Tuning a minibinder against an isochorismatase-like protein

The target is an isochorismatase-like domain-containing protein from Bacilli, possibly just one domain of it: MHPTTALIVIDLQNGLNHVGSGLFQLTDILTGVNQRIAEYRNNHLPIIFIQHEDADLVVGSHNWQLFKQLDAQSKDFYIRKTHANSFYQTNLKELLDKLSISELEFCGAQTEYCVDTTIRMAHGLGYSCFMKRGLSTTLNNDFLGAQTIIQHHESLWDRRFLTFI

The starting design is a 70-residue minibinder: RKSSLSPAEAREMYEQYMKRIEVFIEYNAENNDDDDDGSSISEEVIEELLEEPYEFRKQYMGDDDDDDDQ

Predicted structure:
Amino acid sequence: MHPTTALIVIDLQNGLNHVGSGLFQLTDILTGVNQRIAEYRNNHLPIIFIQHEDADLVVGSHNWQLFKQLDAQSKDFYIRKTHANSFYQTNLKELLDKLSISELEFCGAQTEYCVDTTIRMAHGLGYSCFMKRGLSTTLNNDFLGAQTIIQHHESLWDRRFLTFI
Amino acid sequence: RKSSLSPAEAREMYEQYMKRIEVFIEYNAENNDDDDDGSSISEEVIEELLEEPYEFRKQYMGDDDDDDDQ
């Protein structure tokens, strides 16, 4: 067993949980993500929080901040991004190289945007990718309900881009 | 807590743990000076981080100071 695994927590930020329907099963997602965080802390493995920024997610604003329920600590790593791909124009690849990471576990939002894009990039870069089933979330869109979007992407990812654990 | 780690596994985990701490300190030193939005890492956090590898060494690799007479 090698400490070459990092947890990547993608965009669990207040501004993604809009009034109304909000992010699908957010309370359950945050509970499950916090259980993964506890696992990584108990094994002394790195945790990396990704925070998206744009006109609606202004750095420092309430919308940009991580959900308060999330067990993030000042000793964790934090990376800001401006595109769906968490590797694009960020220090993520450099950080993972310095940490000697070859395996990544993903969770977060939104399933079909930042989570999907980041998983596919990580797979293409040669990382072994993992997710605990059900730990991505998204909103309803004009075509599909959030649950359908999540189920579709989990089916697509399974054994092609990542291994569910 | 003692786990089922072999001595070689424990040493490898300790080395990676120390590497993580070094990277964390370097990363925050490089990224904090121009963006002091309250994300700066305090000296107290750094001191707490350095205590973790000490406790790991005691728990999994032995609790002694035989390399240091002081």
């Amino acid at each position: 067993m090698h400490p070459t695994t990092a947890l990547i927590v993608i965009d669990l930020q207040n501004g993604l949980n809009h009034v109304g329907s909000g992010l699908f099963q957010l309370t359950d997602i945050l509970t499950g993500v916090n259980q993964r965080i506890a696992e990584y802390r108990n094994n002394h493995l790195p945790i990396i929080f990704i925070q998206h920024e744009d006109a609606d997610l202004v750095v420092g604003s309430h919308n940009w901040q991580l959900f308060k329920q999330l067990d993030a600590q000042s000793k964790d790593f934090y990376i800001r991004k401006t595109h769906a791909n968490s590797f694009y124009q960020t220090n993520l690849k450099e950080l993972l190289d310095k940490l000697s990471i070859s395996e990544l576990e993903f969770c977060g939002a939104q399933t079909e945007y930042c989570v999907d894009t980041t998983i596919r990039m990580a797979h293409g870069l040669g990382y072994s990718c993992f997710m605990k089933r059900g730990l991505s979330t998204t909103l309803n869109n004009d075509f599909l309900g959030a649950q359908t979007i999540i189920q579709h992407h989990e089916s697509l990812w399974d054994r092609r881009f990542l291994t569910f654990i | 807590r003692k786990s089922s780690l072999s001595p070689a596994e424990a040493r490898e985990m300790y080395e990676q743990y120390m590497k993580r701490i070094e990277v964390f300190i370097e990363y925050n030193a490089e990224n904090n000076d121009d963006d002091d939005d309250g994300s700066s890492i305090s000296e107290e956090v750094i001191e707490e981080l350095l205590e973790e590898p000490y406790e790991f060494r005691k728990q999994y690799m032995g609790d002694d100071d035989d390399d240091d007479d002081q």

The site centres on a target strand carrying Phe77, Tyr78 and Ile79. Around it lie a helix with Leu95, Lys98 and Leu99, and loops bearing Pro3, His44 to Pro46, Ser74 and Lys75. The binder lays its first helix across this surface, with its second helix beside target Lys75 and His44.

All structures and binding changes here come from computation, with nothing measured at the bench. Every mutation is in the binder, and each mutant is built on and compared with the running best, initially the starting design.

We begin with Lys19Gln and Val45Ala. Lys19 grazes target Lys98, and Val45 grazes target Ser74 and Lys75. Predicted binding is essentially unchanged, so neither is kept. The mutant has no reliable pose, but the result suggests these light contacts contribute little.

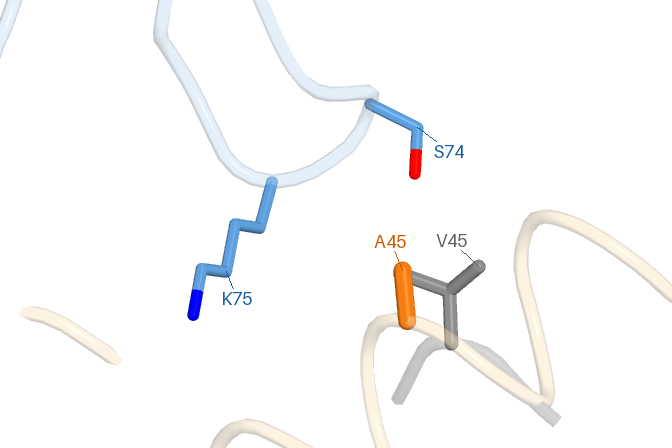
Val45Ala beside target Ser74 and Lys75, with the old side chain gray, the new one orange and target residues blue. Throughout, dashed lines are the polar contacts of just the one model drawn; some don't hold up in repeat predictions, and the text doesn't count them.

Next come Glu12Asp and Tyr27Lys. Glu12 only brushes target Pro3, while Tyr27 packs against target Phe77 and Leu95 and hydrogen-bonds to the Tyr78 backbone. Predicted binding is weaker, and the binder's placement is uncertain. Losing the tyrosine is the likelier cause, since lysine is a poor substitute for a ring on a hydrophobic patch.

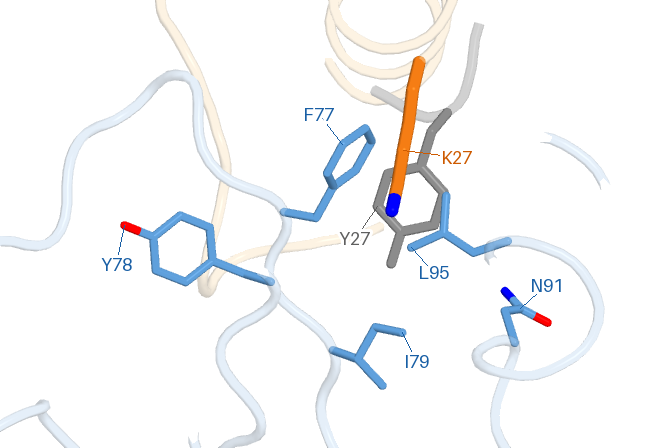
Tyr27Lys, overlaid on the earlier pose, near target Phe77, Tyr78 and Leu95.

Tyr17Asn, Phe24Val and Val45Ser arrive together. Tyr17 rests on target His44 and hydrogen-bonds to it, Phe24 lies against target Lys75 and Phe77, and Val45 is marginal. The combination is computed to be unfavorable. No dependable pose emerges, though removing two aromatic rings plausibly leaves too little surface buried.

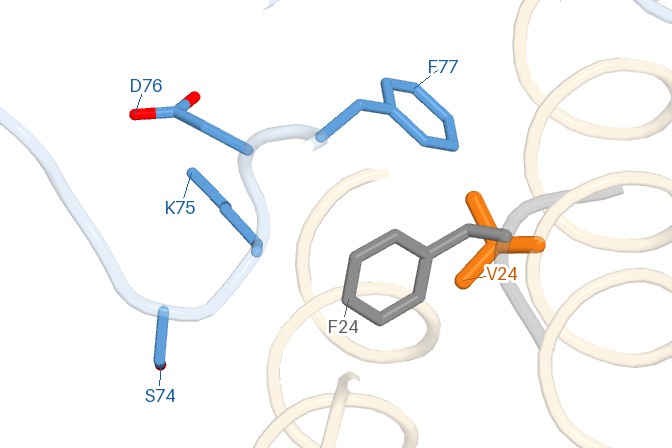
Phe24Val near target Lys75 and Phe77.

Lys19Arg alone changes a residue that just reaches target Lys98. Predicted binding holds steady. The arginine makes the same glancing contact, as one might expect when one long, positive side chain replaces another.

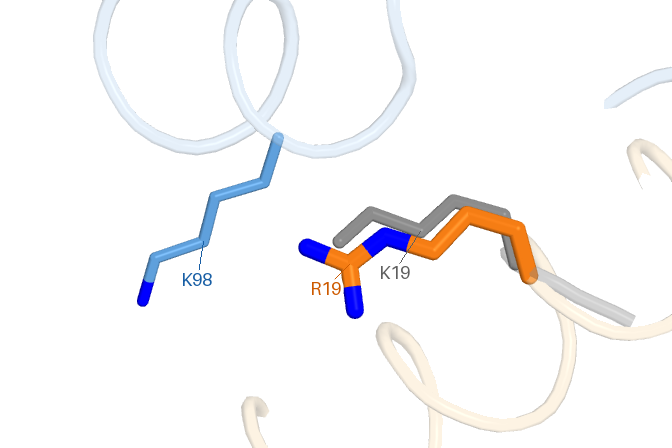
Lys19Arg beside target Lys98.

Met13Lys, Tyr17His and Val45Asn alter the contacts with target Pro3, His44 and the Ser74 loop, respectively. Predicted binding stays about level. There is no trustworthy pose to interpret, but Tyr17 appears replaceable, which shifts suspicion for the earlier triple mutant's decline toward Phe24Val.

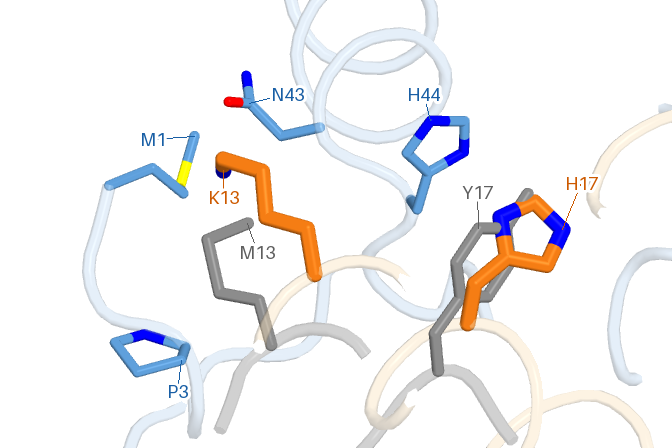
Tyr17His and Met13Lys near target Pro3, Asn43 and His44.

Another trio is Met13Ala, Asp37Glu and Phe56Tyr. Met13 leans on target Pro3, Phe56 leans on target His44, and Asp37 sits in a loop with no lasting contact. Again, predicted binding is about the same. Ala13 loses touch, Glu37 stays free and Tyr56 keeps the ring contact. Binder Asn31 gains a hydrogen bond to target Asn91 and binder Glu52 engages target His44, without a net benefit.

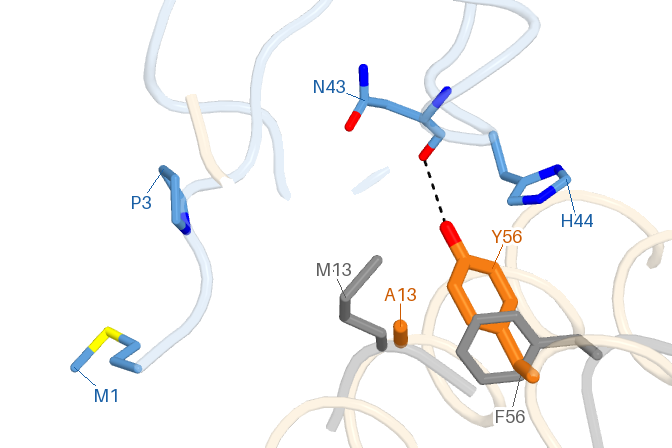
Phe56Tyr and Met13Ala near target Pro3 and His44.

Val23Ala, Phe24His and Glu52Tyr follow. Val23 nestles among target Phe77, Lys98 and Leu99, Phe24 covers target Phe77 and Lys75, and Glu52 forms a salt bridge with that same Lys75. The modelled interface deteriorates, and no clear pose is found. Thinner hydrophobic packing and the missing charge pair could both contribute.

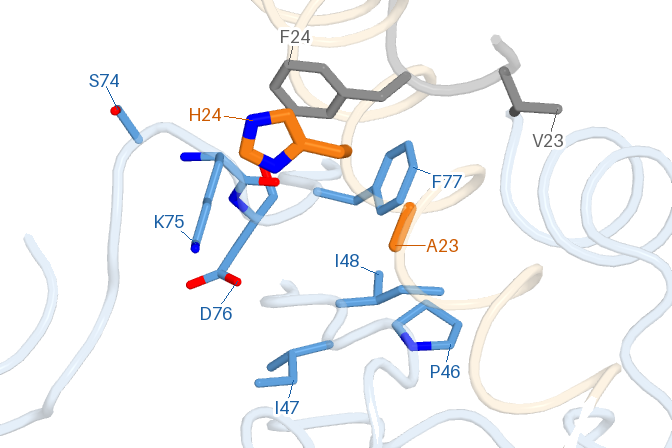
Val23Ala and Phe24His, overlaid on the earlier pose, near target Pro46, Lys75 and Phe77.

Tyr27Glu and Ile41Lys replace the ring on target Phe77 and Leu95 and a residue that skims target Ser74. Predicted binding is reduced, with the pose left uncertain. Both charges have now fared poorly at position 27, suggesting a need for an uncharged side chain, although each came with a second mutation.

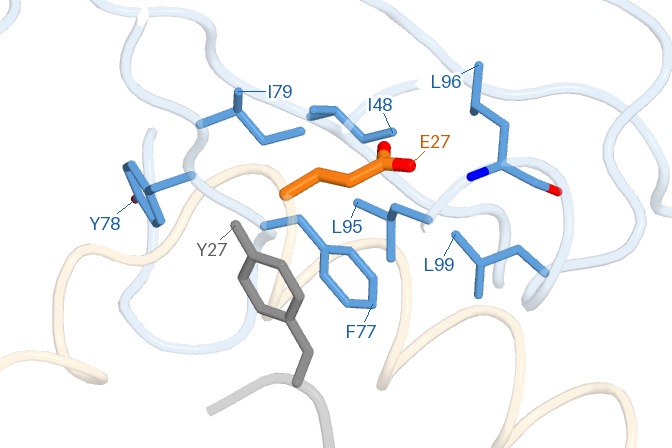
Tyr27Glu, overlaid on the earlier pose, near target Phe77, Tyr78 and Leu95.

Glu30Arg reverses the charge of a residue salt-bridged to target Lys98, while Asp37Ala trims the free loop residue. The pair leaves predicted binding roughly unchanged. Without a reliable pose the reason is unclear, but exposed salt bridges often contribute little, because water solvates both partners well.

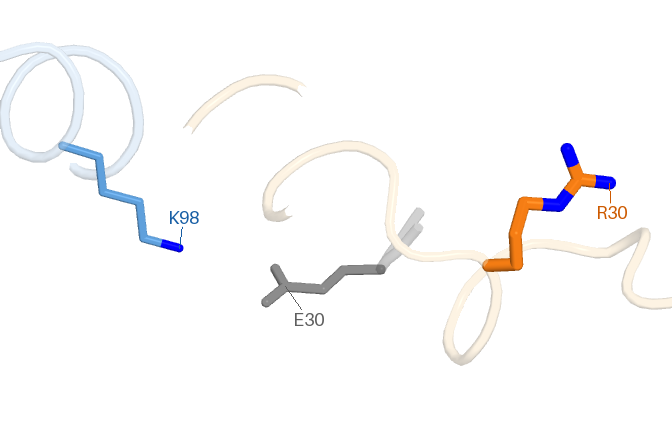
Glu30Arg, overlaid on the earlier pose, beside target Lys98.

Now take Gln16Arg, Asp37Phe and Val45Leu. Gln16 lightly touches target Pro3 and Leu99, Asp37 has no steady partner, and Val45 skims target Ser74 and Lys75. Predicted binding is stronger, and all three enter the running best. Arg16 packs against target Pro3 and Leu45 and hydrogen-bonds to the Asn43 backbone, while the other two make little or no contact. Elsewhere, binder Asn31 bonds to target Asn91, and binder Arg20 leaves target Phe77 and Leu99. Arginine's longer reach is a plausible explanation, though it is not tested alone.

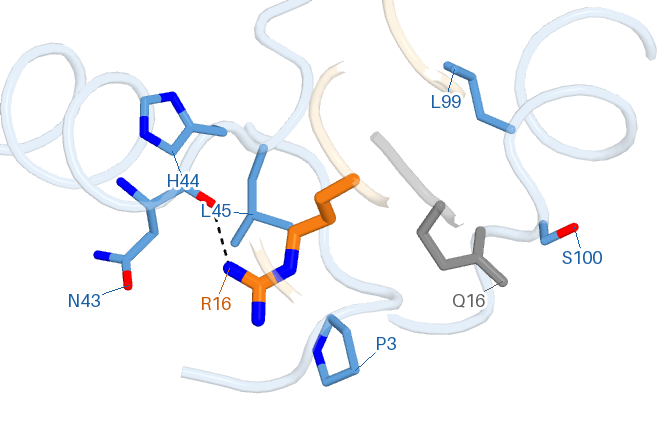
Gln16Arg near target Pro3, Asn43 and Leu45.

Leu49Met changes a second-helix residue that rests on target Lys75. The modelled interface improves, and Met49 is carried forward. It packs on the same lysine, while binder Arg20 gains a hydrogen bond to the backbone of target Leu45 and binder Arg16 loses its packing there. Flexible methionine may fit the lysine's hydrocarbon stem better than branched leucine does.

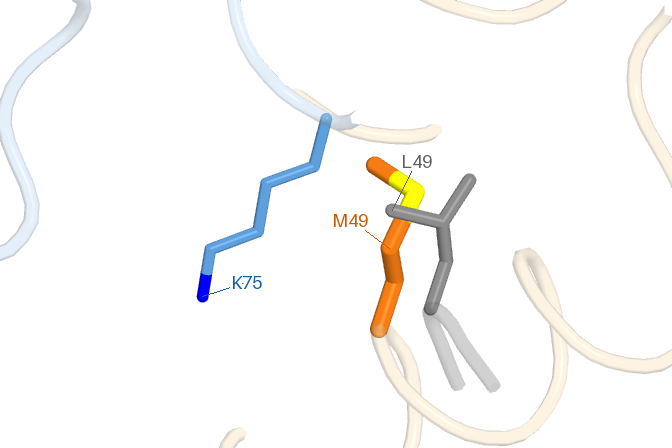
Leu49Met beside target Lys75.

Glu52Ser shortens a residue that, in the running best, hydrogen-bonds to target His44. This is computed to be unfavorable. Ser52 finds no steady partner, probably because it lacks the length and charge that let glutamate engage either His44 or Lys75 on the target.

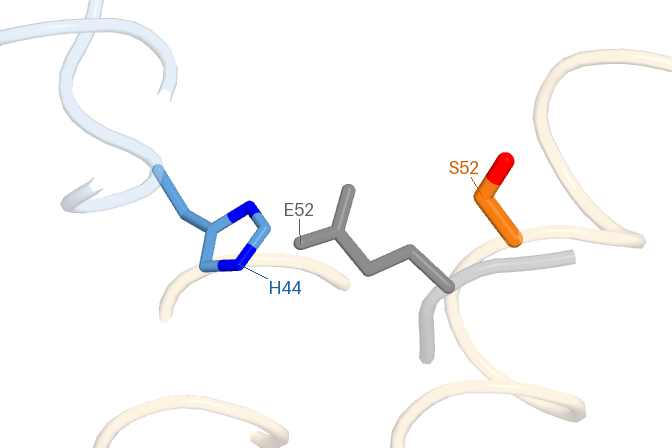
Glu52Ser near target His44.

Asp36Glu and Phe37Trp both fall in the binder's loop. Asp36 has no steady contact, while Phe37 is now modelled against target Val59 and Gly60. Predicted binding hardly moves, so neither is retained. Glu36 stays free and Trp37 merely brushes target Arg80, suggesting that the loop's contacts are incidental.

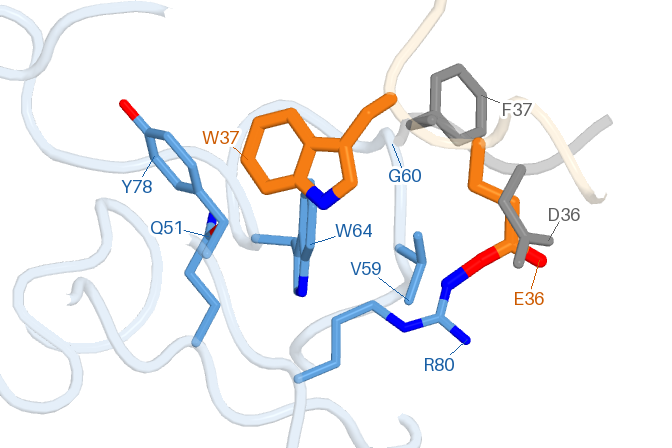
Phe37Trp and Asp36Glu near target Val59, Gly60 and Arg80.

Phe24Met and Tyr27Trp exchange the two rings flanking target Phe77, including the one bonded to the target's Tyr78 backbone. Predicted binding is weaker. Met24 still meets target Lys75 and Phe77, and Trp27 spreads over target Phe77, Ile79, Asn91 and Leu95, but the Tyr78 hydrogen bond disappears. Binder Arg20 also loses its bond to target Leu45, while binder Tyr17 regains one to target His44. Broader contact apparently cannot make up for the tyrosine hydroxyl, the phenylalanine ring, or both.

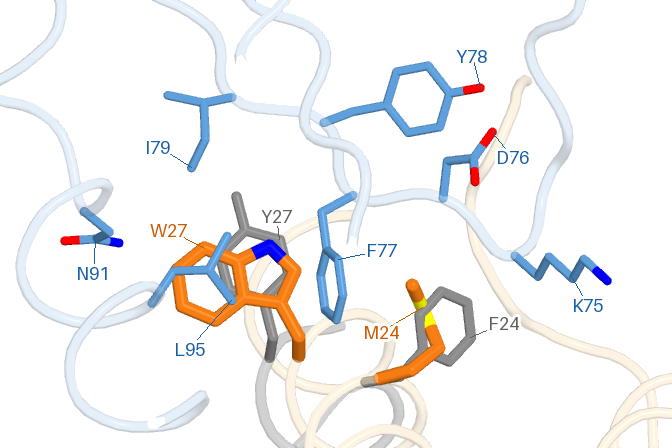
Tyr27Trp and Phe24Met near target Lys75, Phe77, Tyr78 and Leu95.

Then come Tyr17Ser and Arg20Ile. Tyr17 lies on target His44, while Arg20 hydrogen-bonds to the backbone of target His44 and Leu45 and packs against Pro46 and Leu99. Predicted binding is improved, and both join the running best. Ser17 hydrogen-bonds to target His44, and Ile20 settles against target Leu45, Pro46 and Phe77. Binder Arg16 and Lys19 also pick up packing on target His44 and Leu99, respectively. Isoleucine may suit this hydrophobic patch better than a charge does, but the two mutations cannot be separated.

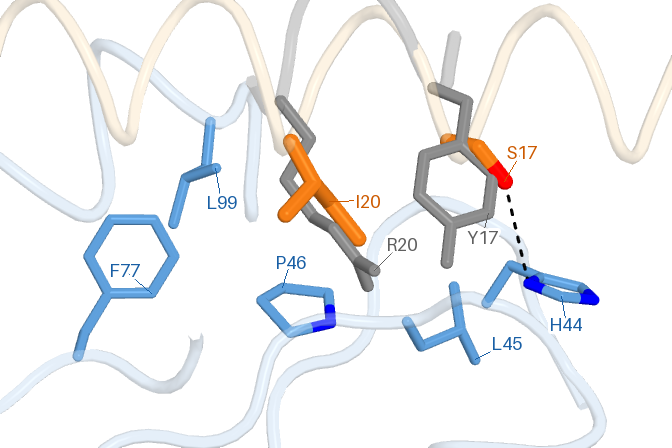
Arg20Ile and Tyr17Ser near target His44, Leu45, Pro46 and Phe77.

Asn31Gln, Leu45Thr and Pro53Leu form the next mutant. Asn31 hydrogen-bonds to target Asn91, binder Leu45 grazes target Ser74, and Pro53 has no steady contact. The set is computed to be favorable and becomes the running best. Thr45 hydrogen-bonds to target Ser74 and packs against it and Lys75, while Gln31 only brushes target Tyr78 and Leu53 stays clear. Binder Arg16 and Lys19 give up their recent packing, and a salt bridge from binder Asp36 to target Arg80 goes too. Threonine offers both a hydroxyl and a methyl, a combination that serine, valine and the others tried here lack. Removing proline might also steady the second helix.

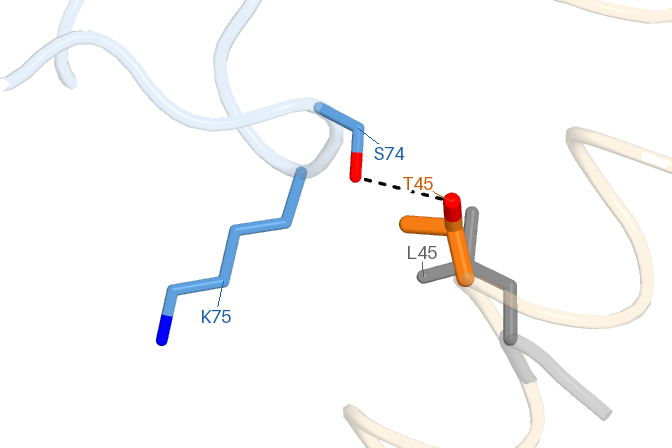
Leu45Thr beside target Ser74 and Lys75.

Asn32Ala, Glu44Ala and Leu50Trp change three residues with no lasting hold on the target. Predicted binding is unaffected, and they are dropped. The replacements make no steady contact either, which likely explains the indifference.

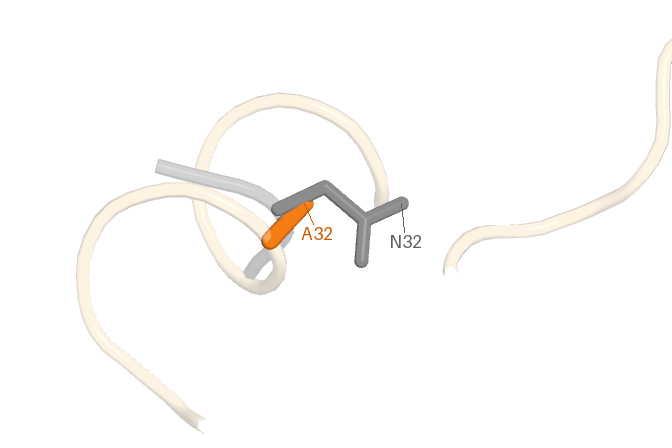
Asn32Ala, with no target residue close enough to draw.

Val23Phe enlarges the side chain sitting among target Phe77, Lys98 and Leu99. The modelled interface deteriorates, and the binder shifts. Phe23 contacts target Phe77, Leu95 and Lys98. Binder Ile20 slips off target Leu45, and binder Phe24 off target Ser74. Binder Lys19 trades a hydrogen bond to the target's Lys98 backbone for packing on Leu99, and binder Arg16 returns to target His44. The ring is probably too large for this space and displaces its neighbours.

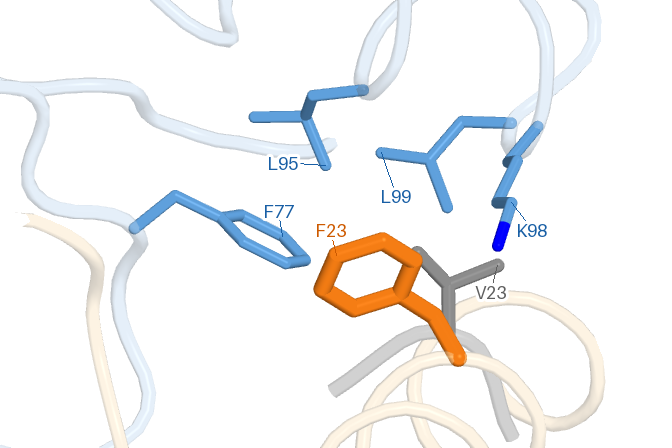
Val23Phe among target Phe77, Leu95, Lys98 and Leu99.

The overall best carries Gln16Arg, Tyr17Ser, Arg20Ile, Asn31Gln, Asp37Phe, Val45Thr, Leu49Met and Pro53Leu. Its predicted binding is far stronger than the starting design's, and its interface is modelled with confidence.

Its sequence is: RKSSLSPAEAREMYERSMKIIEVFIEYNAEQNDDDDFGSSISEETIEEMLEELYEFRKQYMGDDDDDDDQ

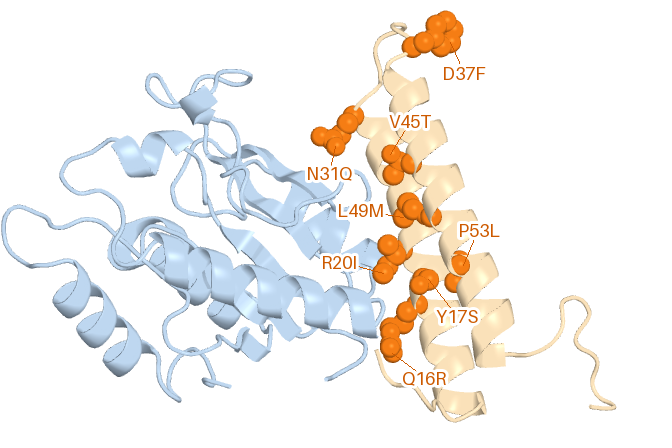
The final complex, with the target pale blue, the binder pale orange and side chains that differ from the start as orange spheres.

For this target, the predictions favor a closely fitted hydrophobic face around its Phe77, built from binder Ile20, Val23, Phe24 and Tyr27. Position 23 suits a compact side chain, position 24 appears to prefer phenylalanine, and position 27 seems to want a ring whose hydroxyl can reach the target's Tyr78 backbone.

Around that core, they favor polar groups of the right length: binder Arg16 reaching the target's Asn43 backbone, Ser17 meeting target His44, and Thr45 meeting target Ser74. Several of these arrived with other mutations, so their individual value is inferred. Single mutants give firmer support to Met49 against target Lys75 and to Glu52 within reach of target Lys75 or His44.

The predictions argue against a bulky ring at binder position 23, a short side chain at 52 and, less directly, a charge at 27 or the loss of Phe24. Changes at positions 13, 19 and 30, and most changes away from the contact face, make little computed difference.